Client: The target is ribosomal RNA large subunit methyltransferase H from Mesoplasma florum: MNIKIVCFGKLDKKFFIDSFNEYANRISKYANLQVIELKEEYQKEDVVNKNINSDLLIDKLKAFSDHEIICMDVSSKNYSTEEFMSIIENNKNLKQAKIVFVIGPSDGFSDKFLQQNYKKVSFGNITLPHQLFRIILAEQIYRAFKIMNNEKYHK

The starting minibinder is: DEEAPRLLFEIWDAIDEGRPLEEVRRLIRRLRELMRPELDPDDEYIEEAFERLLRARSRREMERLFSRVMVLVLSKMMRNMNEEERRRRQQ

Folding the sequences together gives this model.
């Protein structure tokens, strides 16, 4: 199974890097995980940054037309751990076993991006720094695989 | 509840600012107490993560262990929020 995370910027603290890599190593037993880091525009007005960064996402995601695309969006429907696991399980068993998870830019998604009909998922109405959220997304992916395989969760 | 997320970020800031380790441990103990009623028997690994964090002897070790505790606590809080929402819809 092939999982991609499309996101903006690098992890800028060693502990974030180490934490993400730990979950990535654990996920490697179940899937090929790839991280694609886009360069975020932040030097202009907020609306201009939002549009530029969202257009980068739209262009990048064109390369993944064979993937199921899941946008992480705090304003969308909350998914339980089991509902999130079902997205991964259904893709693996019933679709192409290829998923892209998208973490938006700091200023959020543009209206043009929102009109692309991508599936949207939230883990809850808590706004987090995007670097921390990347690690939480990895933890949730790992948790989903543990549930799918009826395995005890290990840290 | 907003107290636990606010405390998580307060602890993160305290570590980044280089505040005394015992002050940071005090904040971590408060977070542990806030989380205790939120944990299920299957969440023993979260309690173990707190125990390791509180035994940290250096700032570097504390930073590493806190980043893991932060992820686990946030993940649990989000799962509990979704479980509460699902329960309300069934009533």
């Amino acid at each position: 199974m092939n999982i991609k995370i499309v996101c903006f910027g690098k992890l800028d603290k060693k502990f974030f890097i180490d934490s993400f890599n730990e979950y990535a190593n654990r996920i490697s037993k179940y899937a090929n995980l790839q991280v694609i880091e886009l360069k975020e525009e932040y030097q202009k007005e907020d609306v201009v940054n939002k549009n530029i960064n969202s257009d980068l996402l739209i262009d990048k995601l064109k390369a993944f037309s064979d993937h199921e695309i899941i946008c992480m969006d705090v304003s969308s429907k909350n998914y339980s751990t089991e509902e999130f696991m079902s997205i991964i399980e259904n893709n693996k068993n019933l679709k192409q076993a290829k998923i892209v998870f998208v973490i938006g830019p700091s200023d959020g998604f543009s209206d043009k991006f929102l009109q692309q009909n991508y599936k949207k998922v939230s883990f809850g109405n808590i706004t987090l720094p995007h670097q921390l959220f990347r690690i939480i997304l990895a933890e949730q992916i790992y948790r989903a695989f543990k549930i799918m395989n009826n395995e005890k969760y290990h840290k | 509840d907003e107290e636990a997320p606010r405390l998580l970020f307060e602890i993160w800031d305290a570590i980044d600012e280089g505040r005394p380790l015992e002050e940071v441990r005090r904040l971590i103990r408060r977070l542990r107490e806030l989380m205790r009623p939120e944990l299920d028997p299957d969440d023993e690994y979260i309690e173990e993560a707190f125990e390791r964090l509180l035994r940290a002897r250096s700032r570097r070790e504390m930073e590493r262990l806190f980043s893991r505790v932060m992820v686990l606590v946030l993940s649990k809080m989000m799962r509990n929020m979704n479980e509460e929402e699902r329960r309300r819809r069934q009533q």

Where do they meet?

Consultant: The binder's first and fourth helices lie against a greasy target surface that includes Phe15, Phe16, Phe123, Ile126, Leu128, Leu132 and Ile136. Charged target residues such as Lys13, Glu139 and Arg143 border it. All structures and binding outcomes here are computational predictions, not experimental measurements.

Client: What does Ser75→Arg/Met81→Gln do?

Consultant: It is expected to reduce affinity. Binder Ser75 hydrogen-bonds to target Glu139 and Gln140, and Met81 rests on target Ile126. The variant has no reliable placement, so the cause is unclear. The starting design stays.

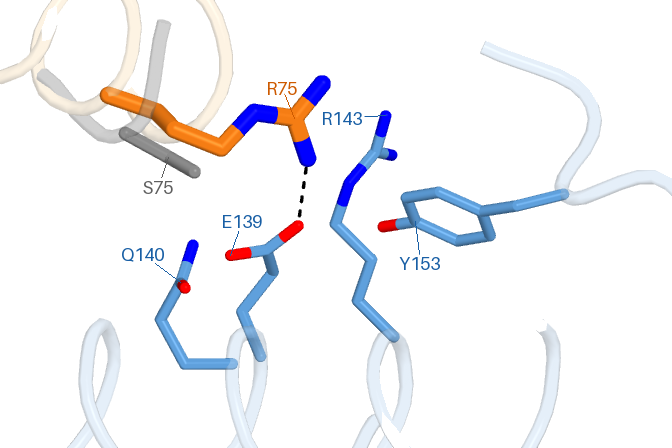
Ser75→Arg near target Glu139, Gln140 and Arg143, with the old side chain gray, the new one orange and target residues blue. The close-ups each come from a single predicted structure, whose polar contacts are dashed; the discussion ignores those that don't recur across predictions.

Client: And Asp16→Tyr/Ala49→Val?

Consultant: This step is expected to reduce affinity too. Binder Asp16 forms a salt bridge with target Lys13, and Ala49 touches target Lys155. Neutral tyrosine cannot keep that charge pairing, which may matter, though the new pose is uncertain. Neither substitution is kept.

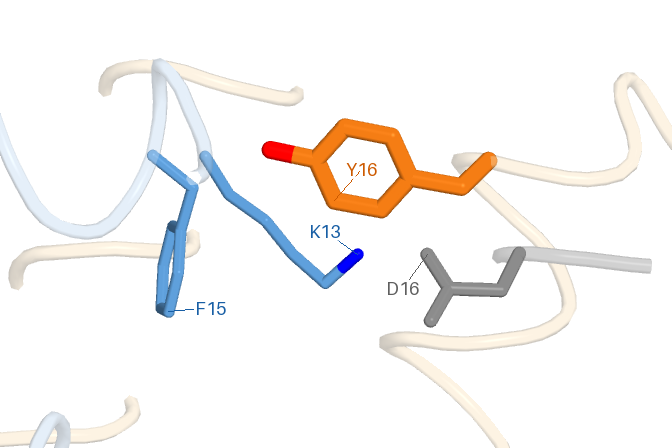
Asp16→Tyr beside target Lys13 and Phe15.

Client: What about Phe9→Met/Trp12→Leu/Ser75→Arg?

Consultant: The trio is expected to enhance affinity and becomes the best design so far. The binder shifts, and its Arg75 forms a salt bridge with target Glu139, despite the like charge of target Arg143 nearby. Of Phe9's contacts with target Leu128, Pro129 and Leu132, Met9 keeps only Pro129. Leu12 trades target Lys13 for Phe15 while retaining Phe16, and binder Asp13 now pairs with Lys13. Smaller side chains at 9 and 12 may let the binder settle differently, but no single substitution can take the credit.

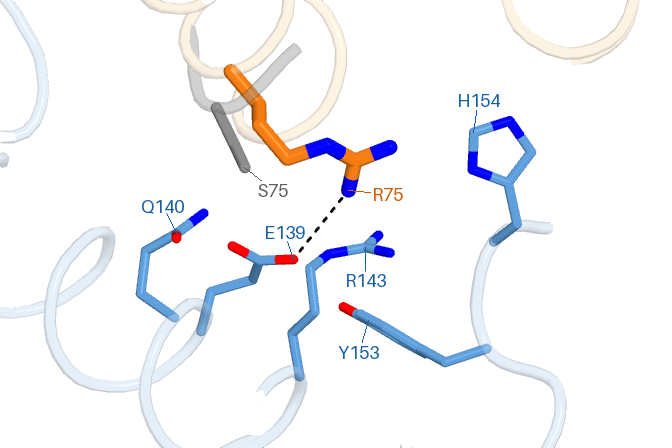
Ser75→Arg among target Glu139, Gln140 and Arg143.

Client: How does Ser67→Met/Met78→Gln fare?

Consultant: It is expected to reduce affinity sharply and is dropped. On the binder's fourth helix, Ser67 hydrogen-bonds to target Ser19, while Met78 nestles against target Phe123, Ile126 and Ile136. Removing a hydroxyl and putting an amide among greasy residues could both hurt, though no dependable pose emerges.

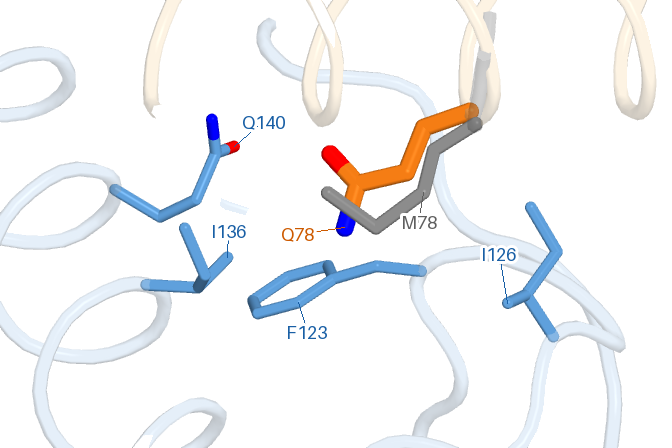
Met78→Gln with target Phe123, Ile126 and Ile136.

Client: What follows from Met77→Leu/Asn82→Val?

Consultant: This pair is expected to enhance affinity, so both carry forward. Leu77 touches target Ile126 as methionine does. Val82 stays against target Asn78 but gives up hydrogen bonds to it and to the Phe123 backbone, while binder Met81 gains contact with target Gly124. Nonpolar packing may be worth more here than those bonds.

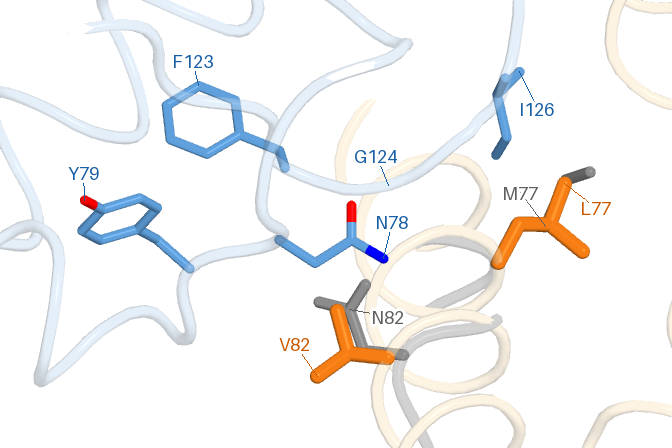
Asn82→Val and Met77→Leu near target Asn78, Phe123 and Ile126.

Client: And Arg68→Asp/Arg86→Tyr?

Consultant: That is expected to reduce affinity greatly, so both arginines stay. Binder Arg68 lies against target Lys155, and Arg86 makes a salt bridge with target Glu83. Neither replacement holds a lasting contact, suggesting that reach, charge or both matter at these edges.

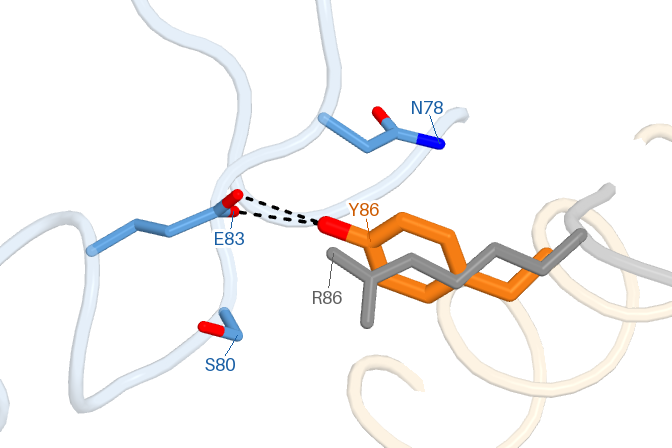
Arg86→Tyr near target Asn78, Ser80 and Glu83.

Client: What happens with Glu48→Arg/Val71→Phe/Arg75→Val?

Consultant: The step is expected to reduce affinity markedly and is discarded. Binder Glu48 has no steady contact, but Val71 sits against target Tyr23 and Glu139, where a ring might crowd. Valine at 75 cannot form the salt bridge to Glu139. With the pose unresolved, these remain inferences.

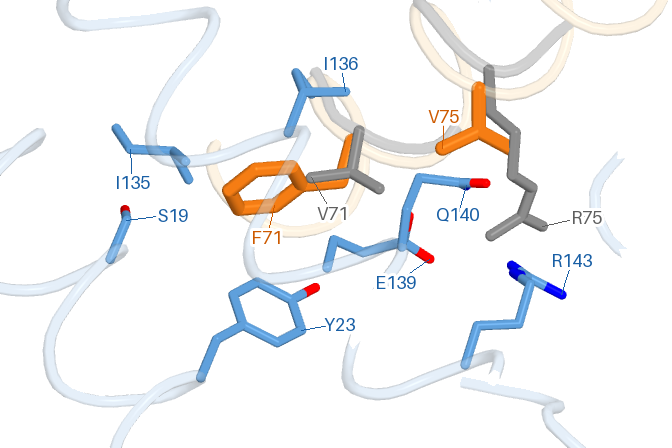
Val71→Phe and Arg75→Val near target Tyr23, Glu139 and Arg143.

Client: How about Ile15→Val/Glu63→Met?

Consultant: Together they are expected to enhance affinity, giving a new best design so far. Binder Glu63 only grazes target Phe15, whereas Met63 packs against it, and a flexible nonpolar chain plausibly suits that ring better than a carboxylate. Binder position 15 makes no steady contact either way, so its share is unknown.

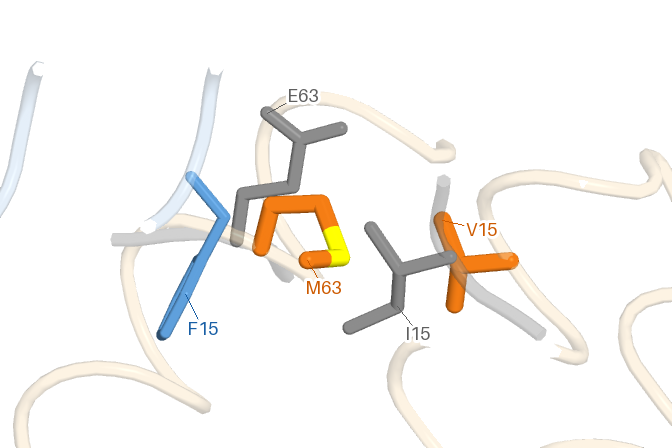
Glu63→Met and Ile15→Val, shown with target Phe15.

Client: What does Ser67→Met/Met78→Gln do on this version?

Consultant: Again it is expected to reduce affinity sharply, and it is rejected. Met67 touches target Phe15 and Ser19 without serine's hydrogen bond. Gln78 keeps target Phe123 but loses Ile126 and Ile136, consistent with a polar group fitting that patch poorly.

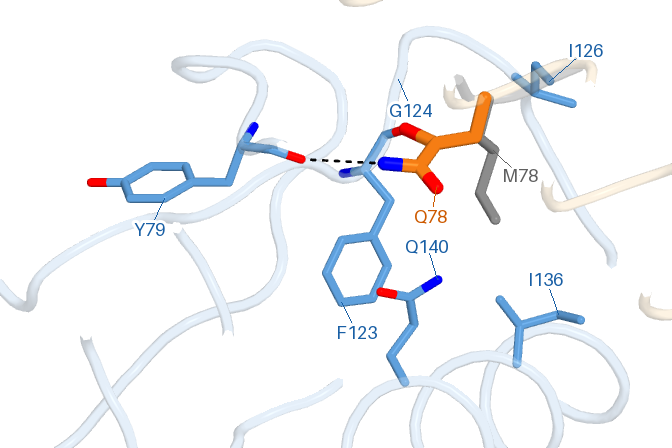
Met78→Gln beside target Phe123, Ile126 and Ile136.

Client: And Leu8→Ala/Glu44→Ala/Ser67→Met?

Consultant: This combination is expected to reduce affinity substantially and is set aside. Binder positions 8 and 44 have no steady target contact before or after. Met67 adds target Phe16 but loses the hydrogen bond to Ser19, and binder Glu2, Pro5 and Met9 each lose a contact. Extra bulk may displace the first helix, though Ala8 could also loosen it.

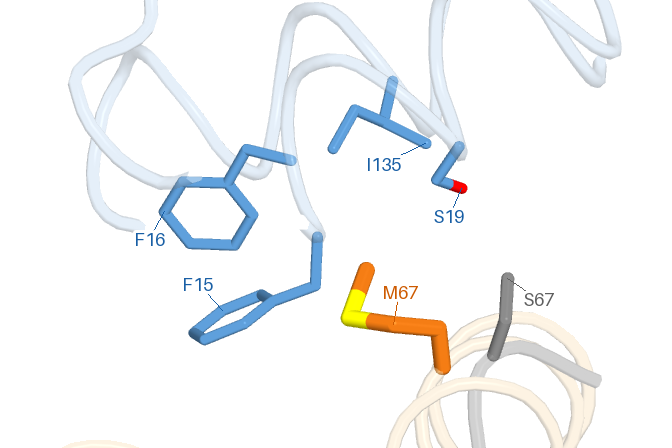
Ser67→Met with target Phe15, Phe16 and Ser19.

Client: What comes of Tyr45→Glu/Met81→Gln?

Consultant: It is expected to reduce affinity considerably, so it is not adopted. Binder position 45 has no steady contact in either form. Met81 covers the target loop at Gly124, Asn125 and Ile126; Gln81 loses Gly124 but hydrogen-bonds to the Asn125 backbone. That bond may not repay the loss of nonpolar cover, although Glu45 could act indirectly.

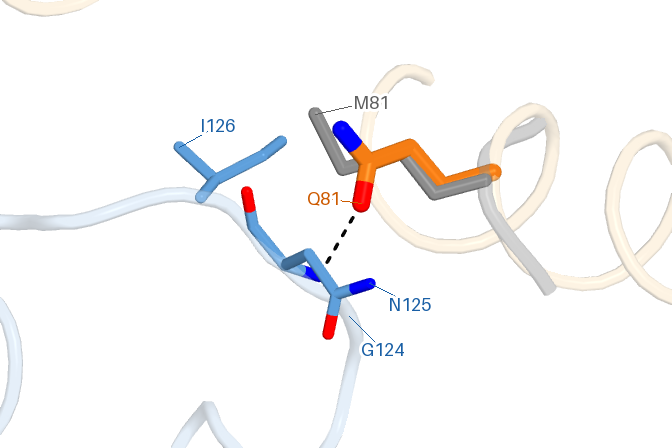
Met81→Gln against target Gly124, Asn125 and Ile126.

Client: What about Glu38→Gly/Ser67→Met/Met81→Gln?

Consultant: These are expected to reduce affinity steeply, and none is kept. Met67 forfeits the hydrogen bond to target Ser19, and Gln81 again exchanges target Gly124 for a backbone bond to Asn125. Binder position 38 makes no steady contact, but glycine could weaken the second helix.

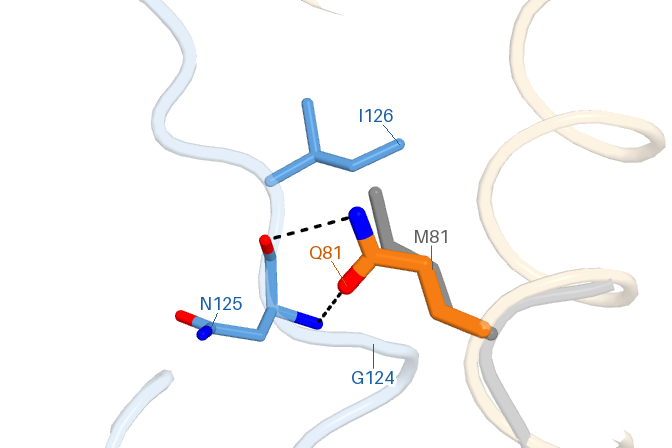
Met81→Gln at the target loop of Gly124, Asn125 and Ile126.

Client: And Ser67→Met/Met78→Gln/Met81→Gln?

Consultant: The set is expected to reduce affinity greatly and is dropped. The binder shifts, taking Met67 from target Ser19 to Leu132 and Ile135. Gln78 hydrogen-bonds to the target Tyr79 backbone, and Gln81 moves to target Asn78. Both leave Ile126, suggesting that the methionines help hold the helix on that loop.

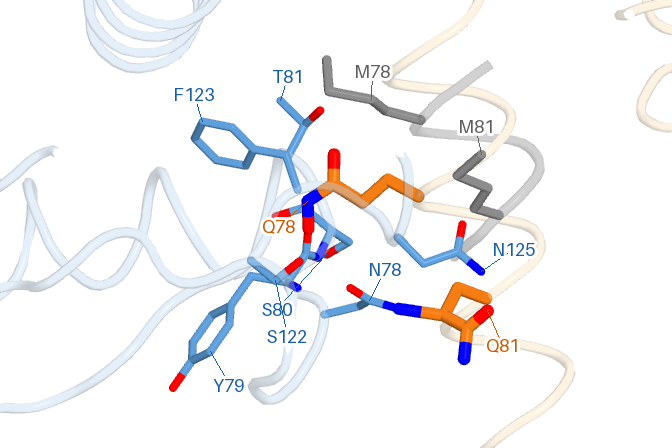
Met78→Gln and Met81→Gln near target Asn78, Tyr79 and Phe123.

Client: What if it is just Met78→Gln/Met81→Gln?

Consultant: That is still expected to reduce affinity sharply, so the methionines stay. Gln78 loses target Ile136 and merely brushes Phe123, Ile126 and Leu128. Gln81 bonds to the target Ile126 backbone, but binder Leu77 loses contact with that residue. The pair is unfavorable even with Ser67 intact, probably through poorer hydrophobic packing.

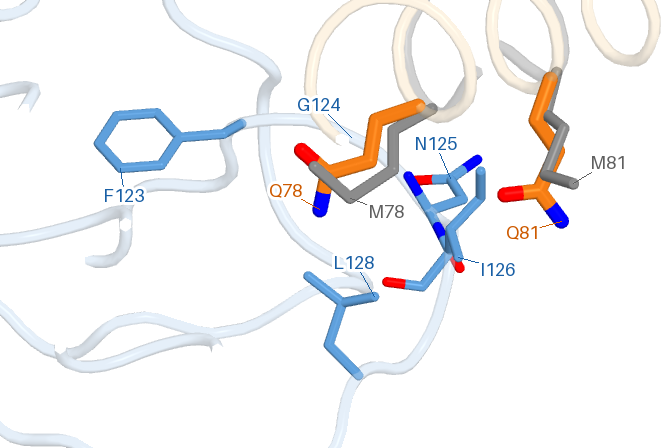
Met81→Gln and Met78→Gln near target Phe123, Asn125 and Ile126, with the old binder laid onto the new pose.

Client: How does Glu2→His/Arg75→Tyr/Met78→Trp fare?

Consultant: It is expected to reduce affinity heavily and is rejected. Binder Glu2 and Met78 both touch target Ile126, and Arg75 pairs with target Glu139. Tyrosine removes that charge, and tryptophan may be too bulky for methionine's place, but there is no trustworthy pose to check.

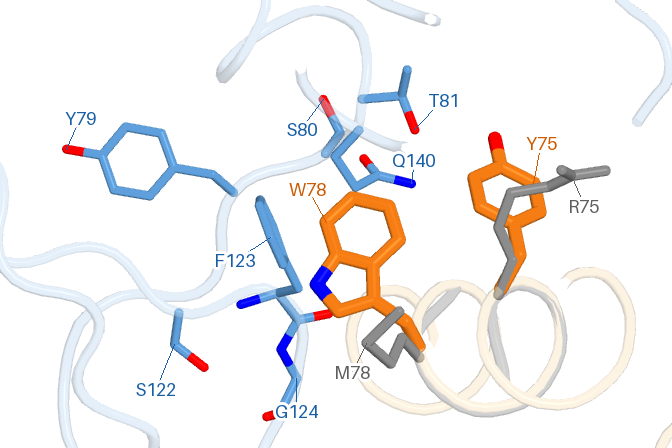
Arg75→Tyr and Met78→Trp near target Phe123 and Gln140, with the variant laid onto the earlier design's pose.

Client: And Ser67→Met/Met81→Gln?

Consultant: This pair is expected to reduce affinity strongly and is not kept. The hydrogen bond to target Ser19 disappears, and Gln81 bonds to the target Asn125 backbone but leaves Gly124. Binder Met70 and Met78 also lose target Ile135 and Ile126, respectively, hinting at looser packing. The large predicted loss therefore does not require Glu38→Gly.

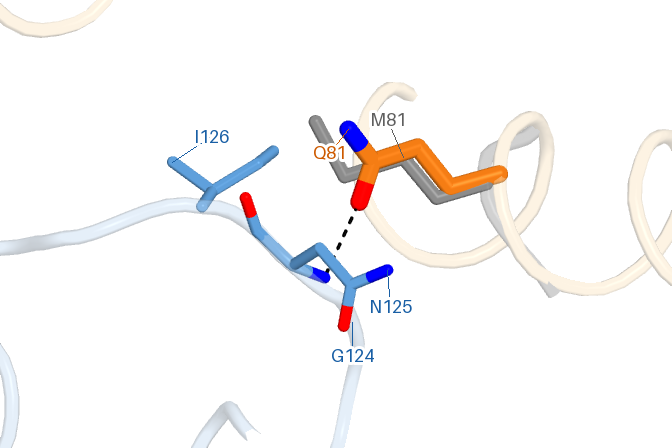
Met81→Gln alongside target Gly124, Asn125 and Ile126.

Client: Which design is best overall?

Consultant: The one carrying Phe9→Met/Trp12→Leu/Ile15→Val/Glu63→Met/Ser75→Arg/Met77→Leu/Asn82→Val. Its modelled interface is confident, and it is expected to bind far better than the start. Its sequence is: DEEAPRLLMEILDAVDEGRPLEEVRRLIRRLRELMRPELDPDDEYIEEAFERLLRARSRREMMRLFSRVMVLVLRKLMRNMVEEERRRRQQ

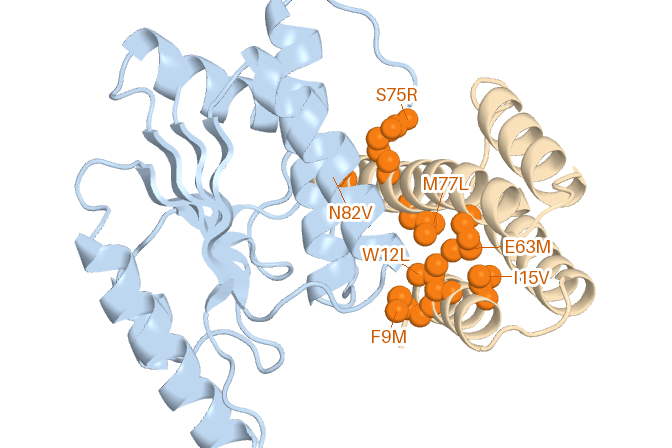
The final complex, with the target pale blue, the binder pale orange and side chains that differ from the start as orange spheres.

Client: So what does this target want from a binder?

Consultant: The predictions favor a nonpolar face of mostly medium-sized side chains. Binder Met9, Leu12, Met63 and Phe66 cover the target's Phe15 and Phe16 region, while Met70 and Leu74 meet target Leu132. Binder Leu77, Met78 and Met81 gather around target Ile126, with Val82 against target Asn78. The predictions also favor small residues at binder 67 and 71: serine to bond with target Ser19, and valine beside target Tyr23.

At the rim, they favor complementary charges: binder Asp13 and Asp16 for target Lys13, Arg75 for target Glu139, and Arg86 for target Glu83. They disfavor combinations that remove those pairings, put glutamine at 78 or 81, or add bulk at 67, 71 or 78. Because every step combines substitutions, each individual preference remains an inference.